Side-chain changes in a nanobody designed against a MarR family regulator

An aspartate sits among leucines and a methionine on the helical surface of this target, a DNA-binding MarR family transcriptional regulator from Actinomycetes. It places a charged hydrogen-bond acceptor beside a greasy patch.

The target sequence is: MSPNPTETPPEKSPDRLDRRQARRDGRPLPDGDIRARVQQVSIRQQLFERRLAAALEVDAAGLEAMDHLMTTGPTTPTELAHRLDISTAAMTLVLNRLEAAGHVRRDRHPSDGRKLVVTAAERSADLAYDRVRPLIDGIETLIAGLDETERRTVEGFLDGLLAAYDDATR

The starting binder, a nanobody (VHH), is: QVQLQESGGGLVQAGGSLRLSCAASAAIFRRGYVGWYRQAPGKERAAAAAAPDETIIYAADSVKGRFTISRDNAKNTVYLQMNSLKPEDTAVYYCAAKMIFLRSRTYWGQGTQVTVSS

Backbone model:
């Protein structure tokens, strides 16, 4: 007769932190290897962007255009082309695909009828945001679990890391 | 068009309370992570409290238990209830919305002065 193990309640874990050990290729990253963790953040961001583009059925240029429209608001095709660093002809092709897929609409500018203004369709913007929101909420929950000393330490490290990149790309 | 508008600041005695309001456009309110920041004289602007949605609420350690953030989705408004105010809470309070997708953009309100006298 197997004794039923008495379940000792686990020690209370932090309410707001997920401290799962970071992994690469199914293996835990070494303790203290902060540089590897920084690299994995970049890799995970790129993966997330590819999955988001696939879920929205857009290509990379389409995703970048939607990003600008959702974060900046209605924008002319010329300004979008400049922001994406592509020709206006290439931007027109991107916008044609986005409009045919129902992601954007083009309307006359309210103060200058010669211009067109591109707007993200509300349903598409909502779907895109809903895909991104769990990542945002996870990050913000993690940040909210930091006390002020921890937050200052993390900010100091990240500021130093950004400065190292700026120095290296001078 | 007004994107974020703070109200409710003013002068209050230590131990008193104030409620700040931040009215946002519908688009910003639906897709922005809305928070409150404050900037005391001679200091850098720092986060005070934020509520990305109704279930995730953050408050800085210096104000935990005293400041409460809430949302009214029908009015596209975020509130900061500030209780047990101290002179060190004196600052300009800013509402901010971080429009987060792939590249963040932050919209800032004009700021509202809160002054706590001893």
């Amino acid at each position: 007769m197997s004794p039923n193990p008495t379940e000792t309640p686990p020690e209370k874990s932090p309410d707001r932190l997920d401290r799962r050990q970071a992994r690469r290729d199914g293996r835990p990253l070494p303790d203290g290897d902060i540089r590897a963790r920084v690299q994995q953040v970049s890799i995970r961001q790129q993966l997330f962007e590819r999955r988001l583009a696939a879920a929205l059925e857009v290509d990379a240029a389409g995703l970048e255009a939607m990003d600008h429209l959702m974060t900046t608001g209605p924008t002319t095709p010329t300004e979008l082309a400049h922001r994406l660093d592509i020709s206006t002809a290439a931007m027109t092709l991107v916008l044609n695909r986005l409009e045919a897929a129902g992601h954007v609409r083009r309307d006359r500018h309210p103060s200058d009828g010669r211009k067109l203004v591109v707007t993200a369709a509300e349903r598409s913007a909502d779907l895109a945001y809903d895909r991104v929101r769990p990542l945002i909420d996870g990050i913000e929950t993690l940040i909210a679990g930091l006390d002020e000393t921890e937050r200052r330490t993390v900010e100091g490290f990240l500021d130093g890391l950004l400065a190292a990149y700026d120095d290296a790309t001078r | 068009q007004v994107q974020l508008q703070e109200s409710g600041g003013g002068l209050v005695q230590a131990g008193g309370s104030l409620r700040l309001s931040c009215a946002a456009s519908a688009a910003i309110f639906r897709r922005g992570y809305v928070g409150w920041y404050r900037q005391a004289p001679g200091k850098e602007r720092a986060a005070a409290a934020a509520a990305p949605d109704e279930t995730i609420i953050y408050a800085a350690d210096s104000v935990k238990g005293r400041f409460t953030i809430s949302r009214d989705n029908a009015k596209n408004t975020v509130y900061l209830q500030m209780n047990s105010l101290k002179p060190e809470d004196t600052a300009v309070y800013y509402c901010a919305a971080k429009m987060i997708f792939l590249r963040s953009r932050t919209y800032w309100g004009q700021g509202t002065q809160v002054t706590v006298s001893s």

Residues are numbered sequentially along each chain, without an antibody numbering scheme. All structures and binding effects here are computed, and it would take experiments to confirm them.

The aspartate is Asp67, and it hydrogen-bonds to the backbone of Leu102 and Arg103 in the nanobody's third binding loop, CDR3. Binder Phe101 and Leu102 cover the nonpolar surface beside it, while Arg30 and Arg31 of CDR1 form salt bridges with target Glu122 and Asp126. Each variant is made from and compared with the baseline, the best design so far.

The first variant, R31A with F101L, has weaker predicted binding. Alanine cannot keep the salt bridges of binder Arg31, and leucine offers less surface than the Phe101 ring, which lies against target residues including Met70, Ala128 and Val132. Either loss could matter, but the variant has no reliable modelled pose to check.

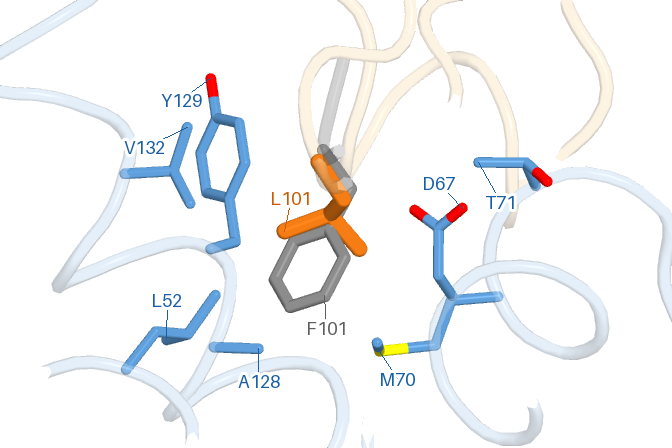
F101L near target Met70, Ala128 and Val132, with the old side chain in gray, the new one in orange and target residues in blue. Here and below, any dashes link polar atoms that lie close in one sampled model; the discussion ignores those that don't recur across predictions.

Combining R31M with Y107D is predicted to be deleterious. Methionine keeps much of arginine's length without its charge, and aspartate is probably too short to copy the hydrogen bonds from binder Tyr107 to the backbone of target Thr71 and Thr72. The new contacts are too uncertain to describe.

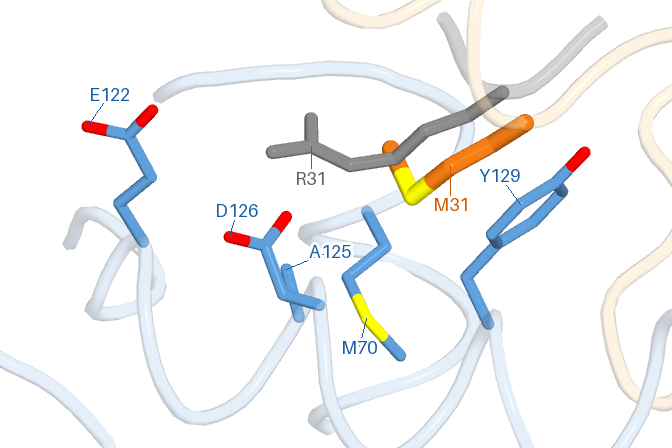
R31M beside target Glu122, Ala125, Asp126 and Tyr129.

Y58H, F101P and R105S together give a large predicted loss. In the baseline, binder Tyr58 touches target Ala144, and binder Arg105 rests on target Thr71 and Thr72. Proline at 101 both removes a well-packed ring and restricts the CDR3 backbone. That makes it a plausible cause, though it is not tested alone and no dependable pose emerges.

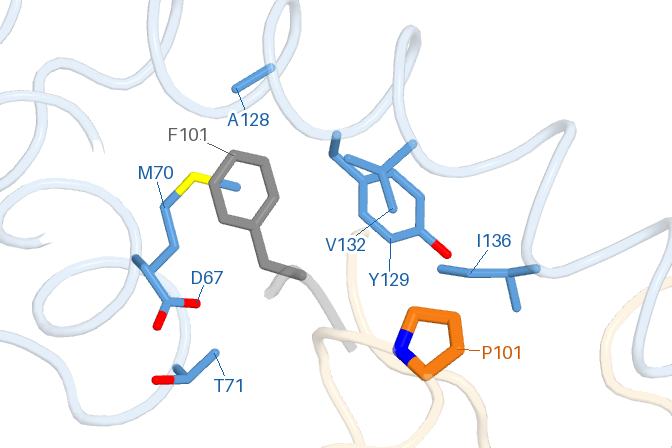
F101P, laid onto the earlier design's pose, near target Met70, Ala128 and Val132.

With M99I and L102F, the modelled interaction gets weaker. Binder Ile99 loses methionine's contact with target Thr71. The new Phe102 still meets target Glu49, Leu63 and Asp67 but no longer Leu52, and binder Tyr107 loses its hydrogen bond to target Thr72. A larger nonpolar side chain does not necessarily pack more fully, perhaps because a flat ring fits here differently from a branched chain.

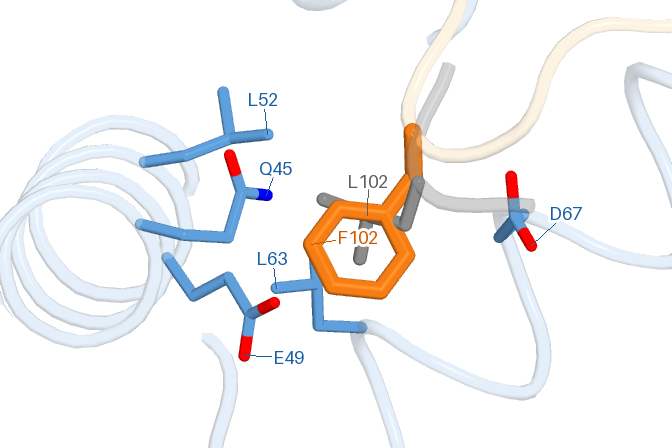
L102F among target Glu49, Leu52, Leu63 and Asp67.

R31V paired with I57A is predicted to diminish binding. Binder Ile57 has no lasting target contact, so suspicion falls on the loss of Arg31, with its salt bridges and its packing against target Ala125 and Tyr129. The variant cannot be placed with confidence, however, and Ile57 could also help shape the nanobody itself.

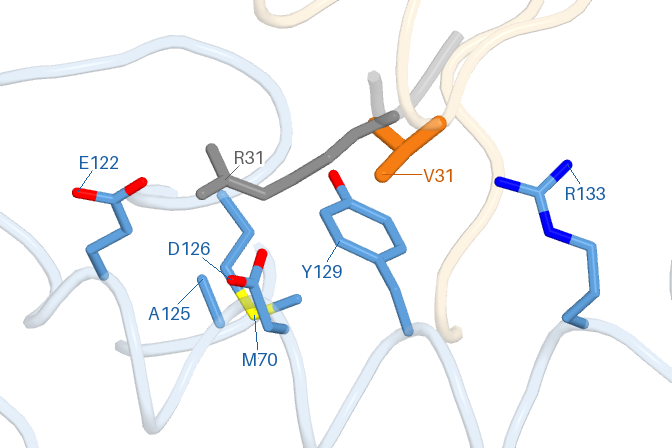
R31V near target Glu122, Ala125, Asp126 and Tyr129.

The pair R30M and Y58G is predicted to be neutral. Both positions lose contact with the target, and binder Arg31 also lets go of target Glu122. Meanwhile, binder Lys98 gains a salt bridge to target Glu140, and binder Asp53 is no longer near the like charge of target Asp137. These changes may offset each other. The starting design remains the baseline.

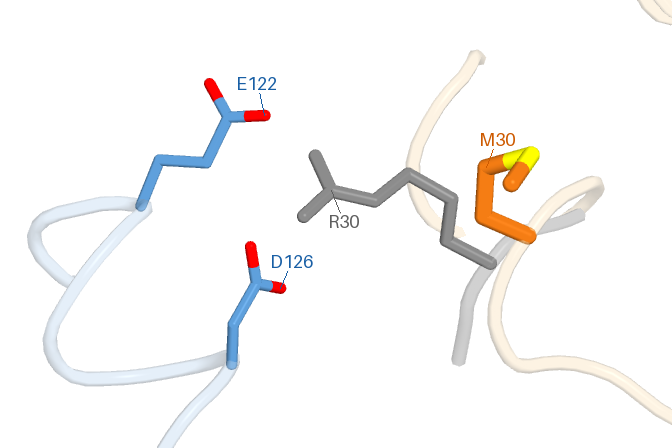
R30M beside target Glu122 and Asp126.

R31Y with P52H brings a large predicted gain. Binder Tyr31 gives up arginine's salt bridges but still packs against target Ala125 and Tyr129, and it hydrogen-bonds to Asp126. In CDR2, Pro52 only grazes target Glu140, whereas His52 hydrogen-bonds to target Tyr129 and Arg133 and lies against the latter. Binder Ile100 now touches that arginine too.

Position 31 can therefore do without a positive charge, at least alongside His52. Tyrosine may suit it by combining packing with a polar group, which alanine, methionine and valine lack. The credit cannot be divided between the mutations, and both enter the baseline.

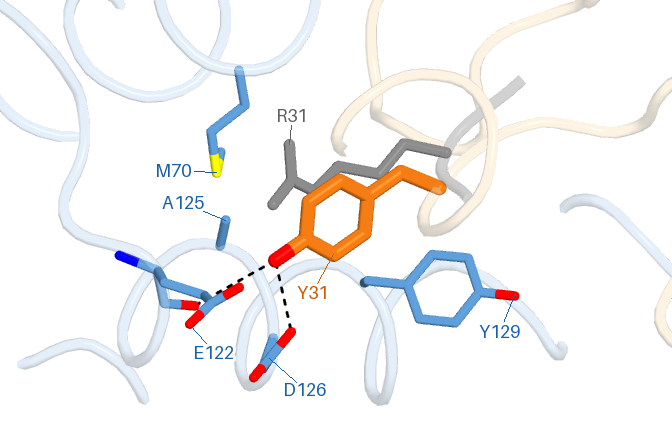
R31Y with target Glu122, Ala125, Asp126 and Tyr129.

Predicted binding is weaker with R103Y and Y107W. In the new baseline, binder Arg103 forms a salt bridge with target Asp67, and tyrosine loses this while keeping the backbone hydrogen bond. Binder Trp107 touches target Thr72 but, lacking tyrosine's hydroxyl, drops the bonds to the backbone of Thr71 and Thr72. Binder Arg105 also comes near target Arg83, a possible source of repulsion.

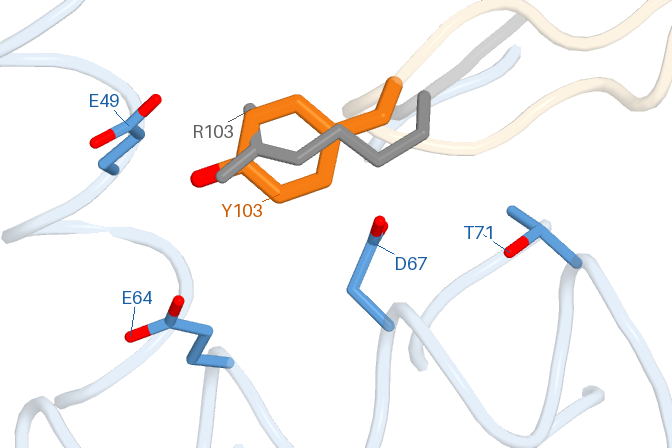
R103Y near target Glu49, Glu64, Asp67 and Thr71.

M99A plus R103H gives a predicted loss. Locally the changes look mild: binder Ala99 touches target Thr71, and His103 replaces the salt bridge to target Asp67 with a hydrogen bond. Yet the nanobody shifts, and its Arg105 leaves target Thr71 and Thr72 and approaches the positively charged Arg83. The cost may lie partly away from the mutated residues.

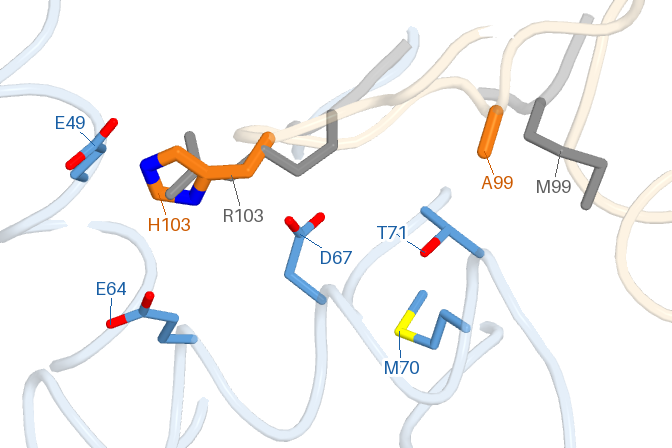
R103H and M99A with target Asp67, Met70 and Thr71.

The variant carrying Y33E and Y58F is predicted to bind more weakly. Binder Tyr33 lies against target Ile136 and Glu140 and hydrogen-bonds to Asp137. Glutamate holds none of these contacts, possibly because the acidic neighbours repel it, and binder His52 loses its bond to target Tyr129. Position 58 has no stable target contact before or after, making position 33 the likelier cause.

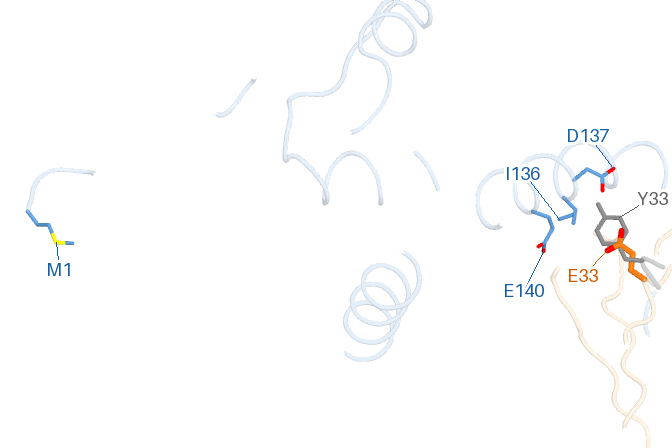
Y33E beside target Ile136, Asp137 and Glu140.

Y31F, K98A and R103P are together predicted to diminish binding sharply. Phenylalanine lacks the hydroxyl that can bond to target Asp126, while binder Lys98 has only a glancing contact to lose. Proline has neither arginine's charge nor a backbone NH to donate to target Asp67. These are chemical inferences, since the variant yields no trustworthy pose.

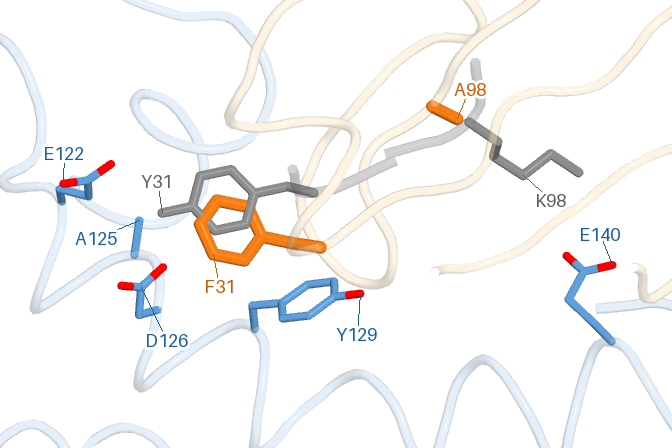
Y31F and K98A, laid onto the earlier design's pose, near target Asp126, Tyr129 and Glu140.

R30K with R105H is predicted to boost binding. Binder Lys30 keeps the salt bridges to target Glu122 and Asp126, His105 keeps the packing against target Thr71 and Thr72, and binder Tyr107 adds packing against Thr72. Such similar contacts explain little of the gain, although a mostly uncharged histidine might sit more easily near target Arg83. Both mutations are carried forward.

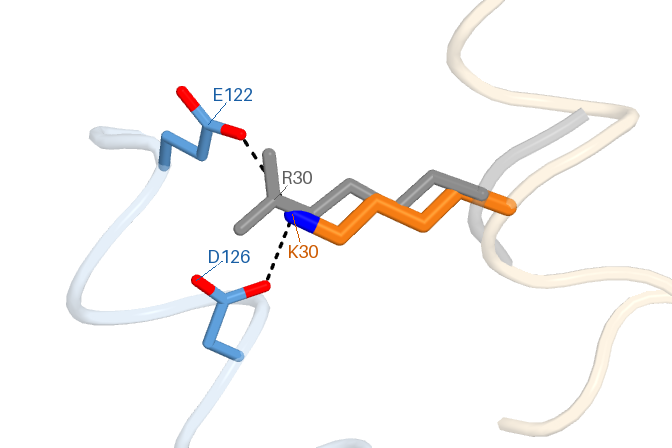
R30K beside target Glu122 and Asp126.

When K30E and Y107S are introduced, the modelled interaction gets weaker. Binder Glu30 puts a negative charge next to target Glu122 and Asp126, turning attraction into likely repulsion. The short Ser107 loses tyrosine's hold on target Thr71 and Thr72. Each mutation has an evident cost, and their shares are unknown.

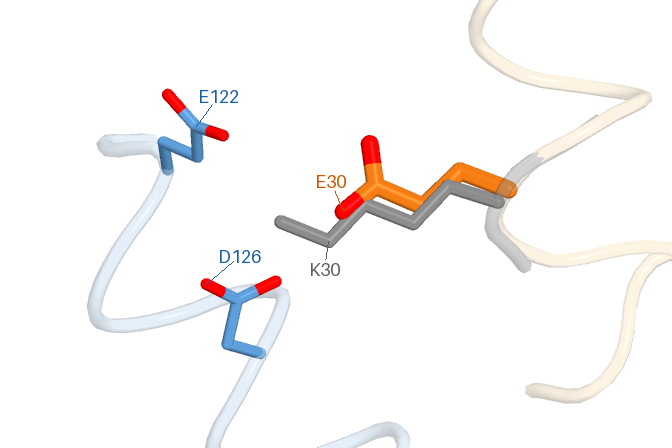
K30E next to target Glu122 and Asp126.

Y33F together with I100Y is predicted to be deleterious. Without the hydroxyl, binder Phe33 loses the hydrogen bond to target Asp137, and it also leaves Glu140. Binder Ile100 nestles against target Tyr129, Arg133 and Ile136, but tyrosine retains only Ile136. The nanobody repositions, its Phe101 gaining target Leu52 and Leu63 as its Leu102 loses target Phe48 and Leu52, which suggests that the bulkier ring fits poorly.

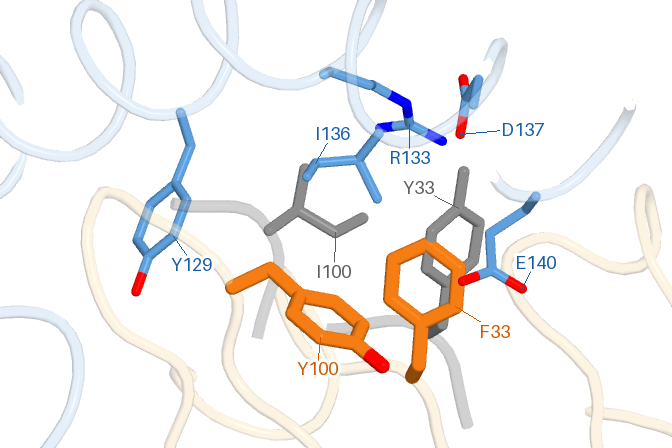
I100Y and Y33F among target Tyr129, Arg133, Ile136, Asp137 and Glu140.

The combination of Y33D, R103T and S104P is predicted to be beneficial. Binder Asp33 forms a salt bridge with target Arg133, taking over from binder Asp53. Thr103 gives up arginine's salt bridge but hydrogen-bonds to target Asp67 through both backbone and side chain. Binder Pro104 makes no lasting contact, though it may stiffen the loop, where Ile100 now reaches target Val132 and Phe101 reaches target Ala125.

Glutamate at 33 finds no such partner in the earlier variant, so side-chain length or the accompanying mutations probably matter as well as charge. All three mutations join the baseline.

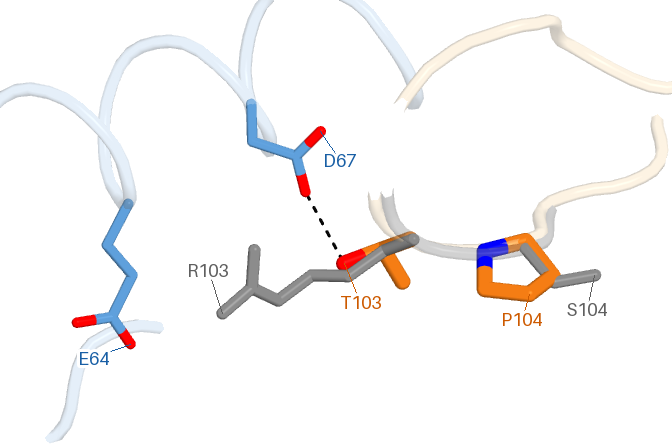
R103T and S104P near target Glu64 and Asp67.

With D33Y, F101L and L102M, predicted binding is much weaker. Restoring binder Tyr33 trades the salt bridge with target Arg133 for a hydrogen bond to Asp137. Binder Leu101 keeps target Met70 and Thr71 but loses Ala125, Ala128 and Tyr129, and binder Met102 gains target Val132 while no longer packing against Leu63 or Asp67. The pose moves, and new salt bridges from binder Asp53 and Lys98 apparently fail to compensate.

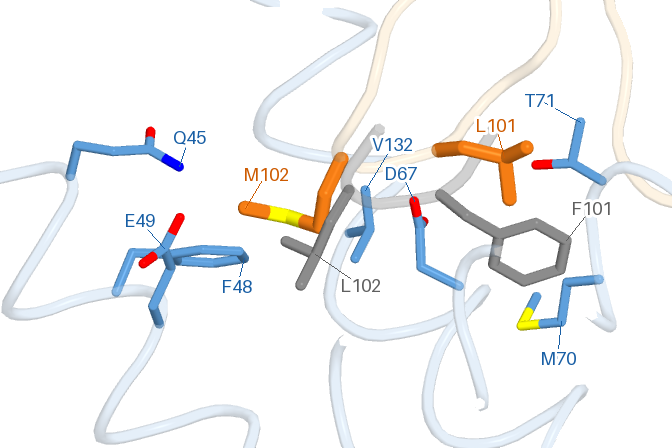
L102M and F101L among target Phe48, Glu49, Asp67, Met70, Thr71 and Val132.

The best design overall carries R30K, R31Y, Y33D, P52H, R103T, S104P and R105H. Its predicted binding is much stronger than that of the starting design, and its interface is modelled with confidence.

Its sequence is: QVQLQESGGGLVQAGGSLRLSCAASAAIFKYGDVGWYRQAPGKERAAAAAAHDETIIYAADSVKGRFTISRDNAKNTVYLQMNSLKPEDTAVYYCAAKMIFLTPHTYWGQGTQVTVSS

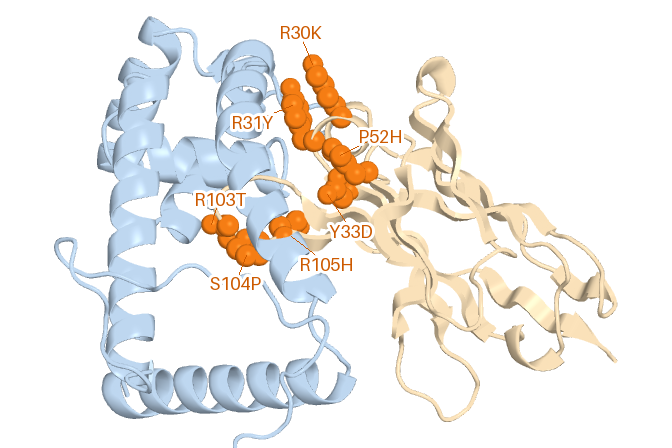
The whole final complex, with the target in pale blue, the binder in pale orange and side chains that differ from the start as orange spheres.

The predictions favor a nonpolar CDR3 core: Ile100 against target Tyr129, Val132, Arg133 and Ile136, Phe101 spanning from target Met70 to Ala128, and Leu102 against target Phe48, Leu52 and Leu63. Target Asp67 is met by the binder backbone at 102 and 103, with threonine at 103 adding a side-chain hydrogen bond. Binder His105 and Tyr107 cover target Thr71 and Thr72, the tyrosine bonding to their backbone.

Around this core, the favored binder has lysine at 30 and tyrosine at 31 facing target Glu122 and Asp126, and aspartate at 33 and histidine at 52 engaging target Arg133. Because the mutations come in groups, each single preference is an inference. With that caution, the predictions argue against a negative charge at 30, purely nonpolar residues at 31, aromatic rings at 100 or 102, proline at 101 or 103, and replacing Phe101 or Tyr107.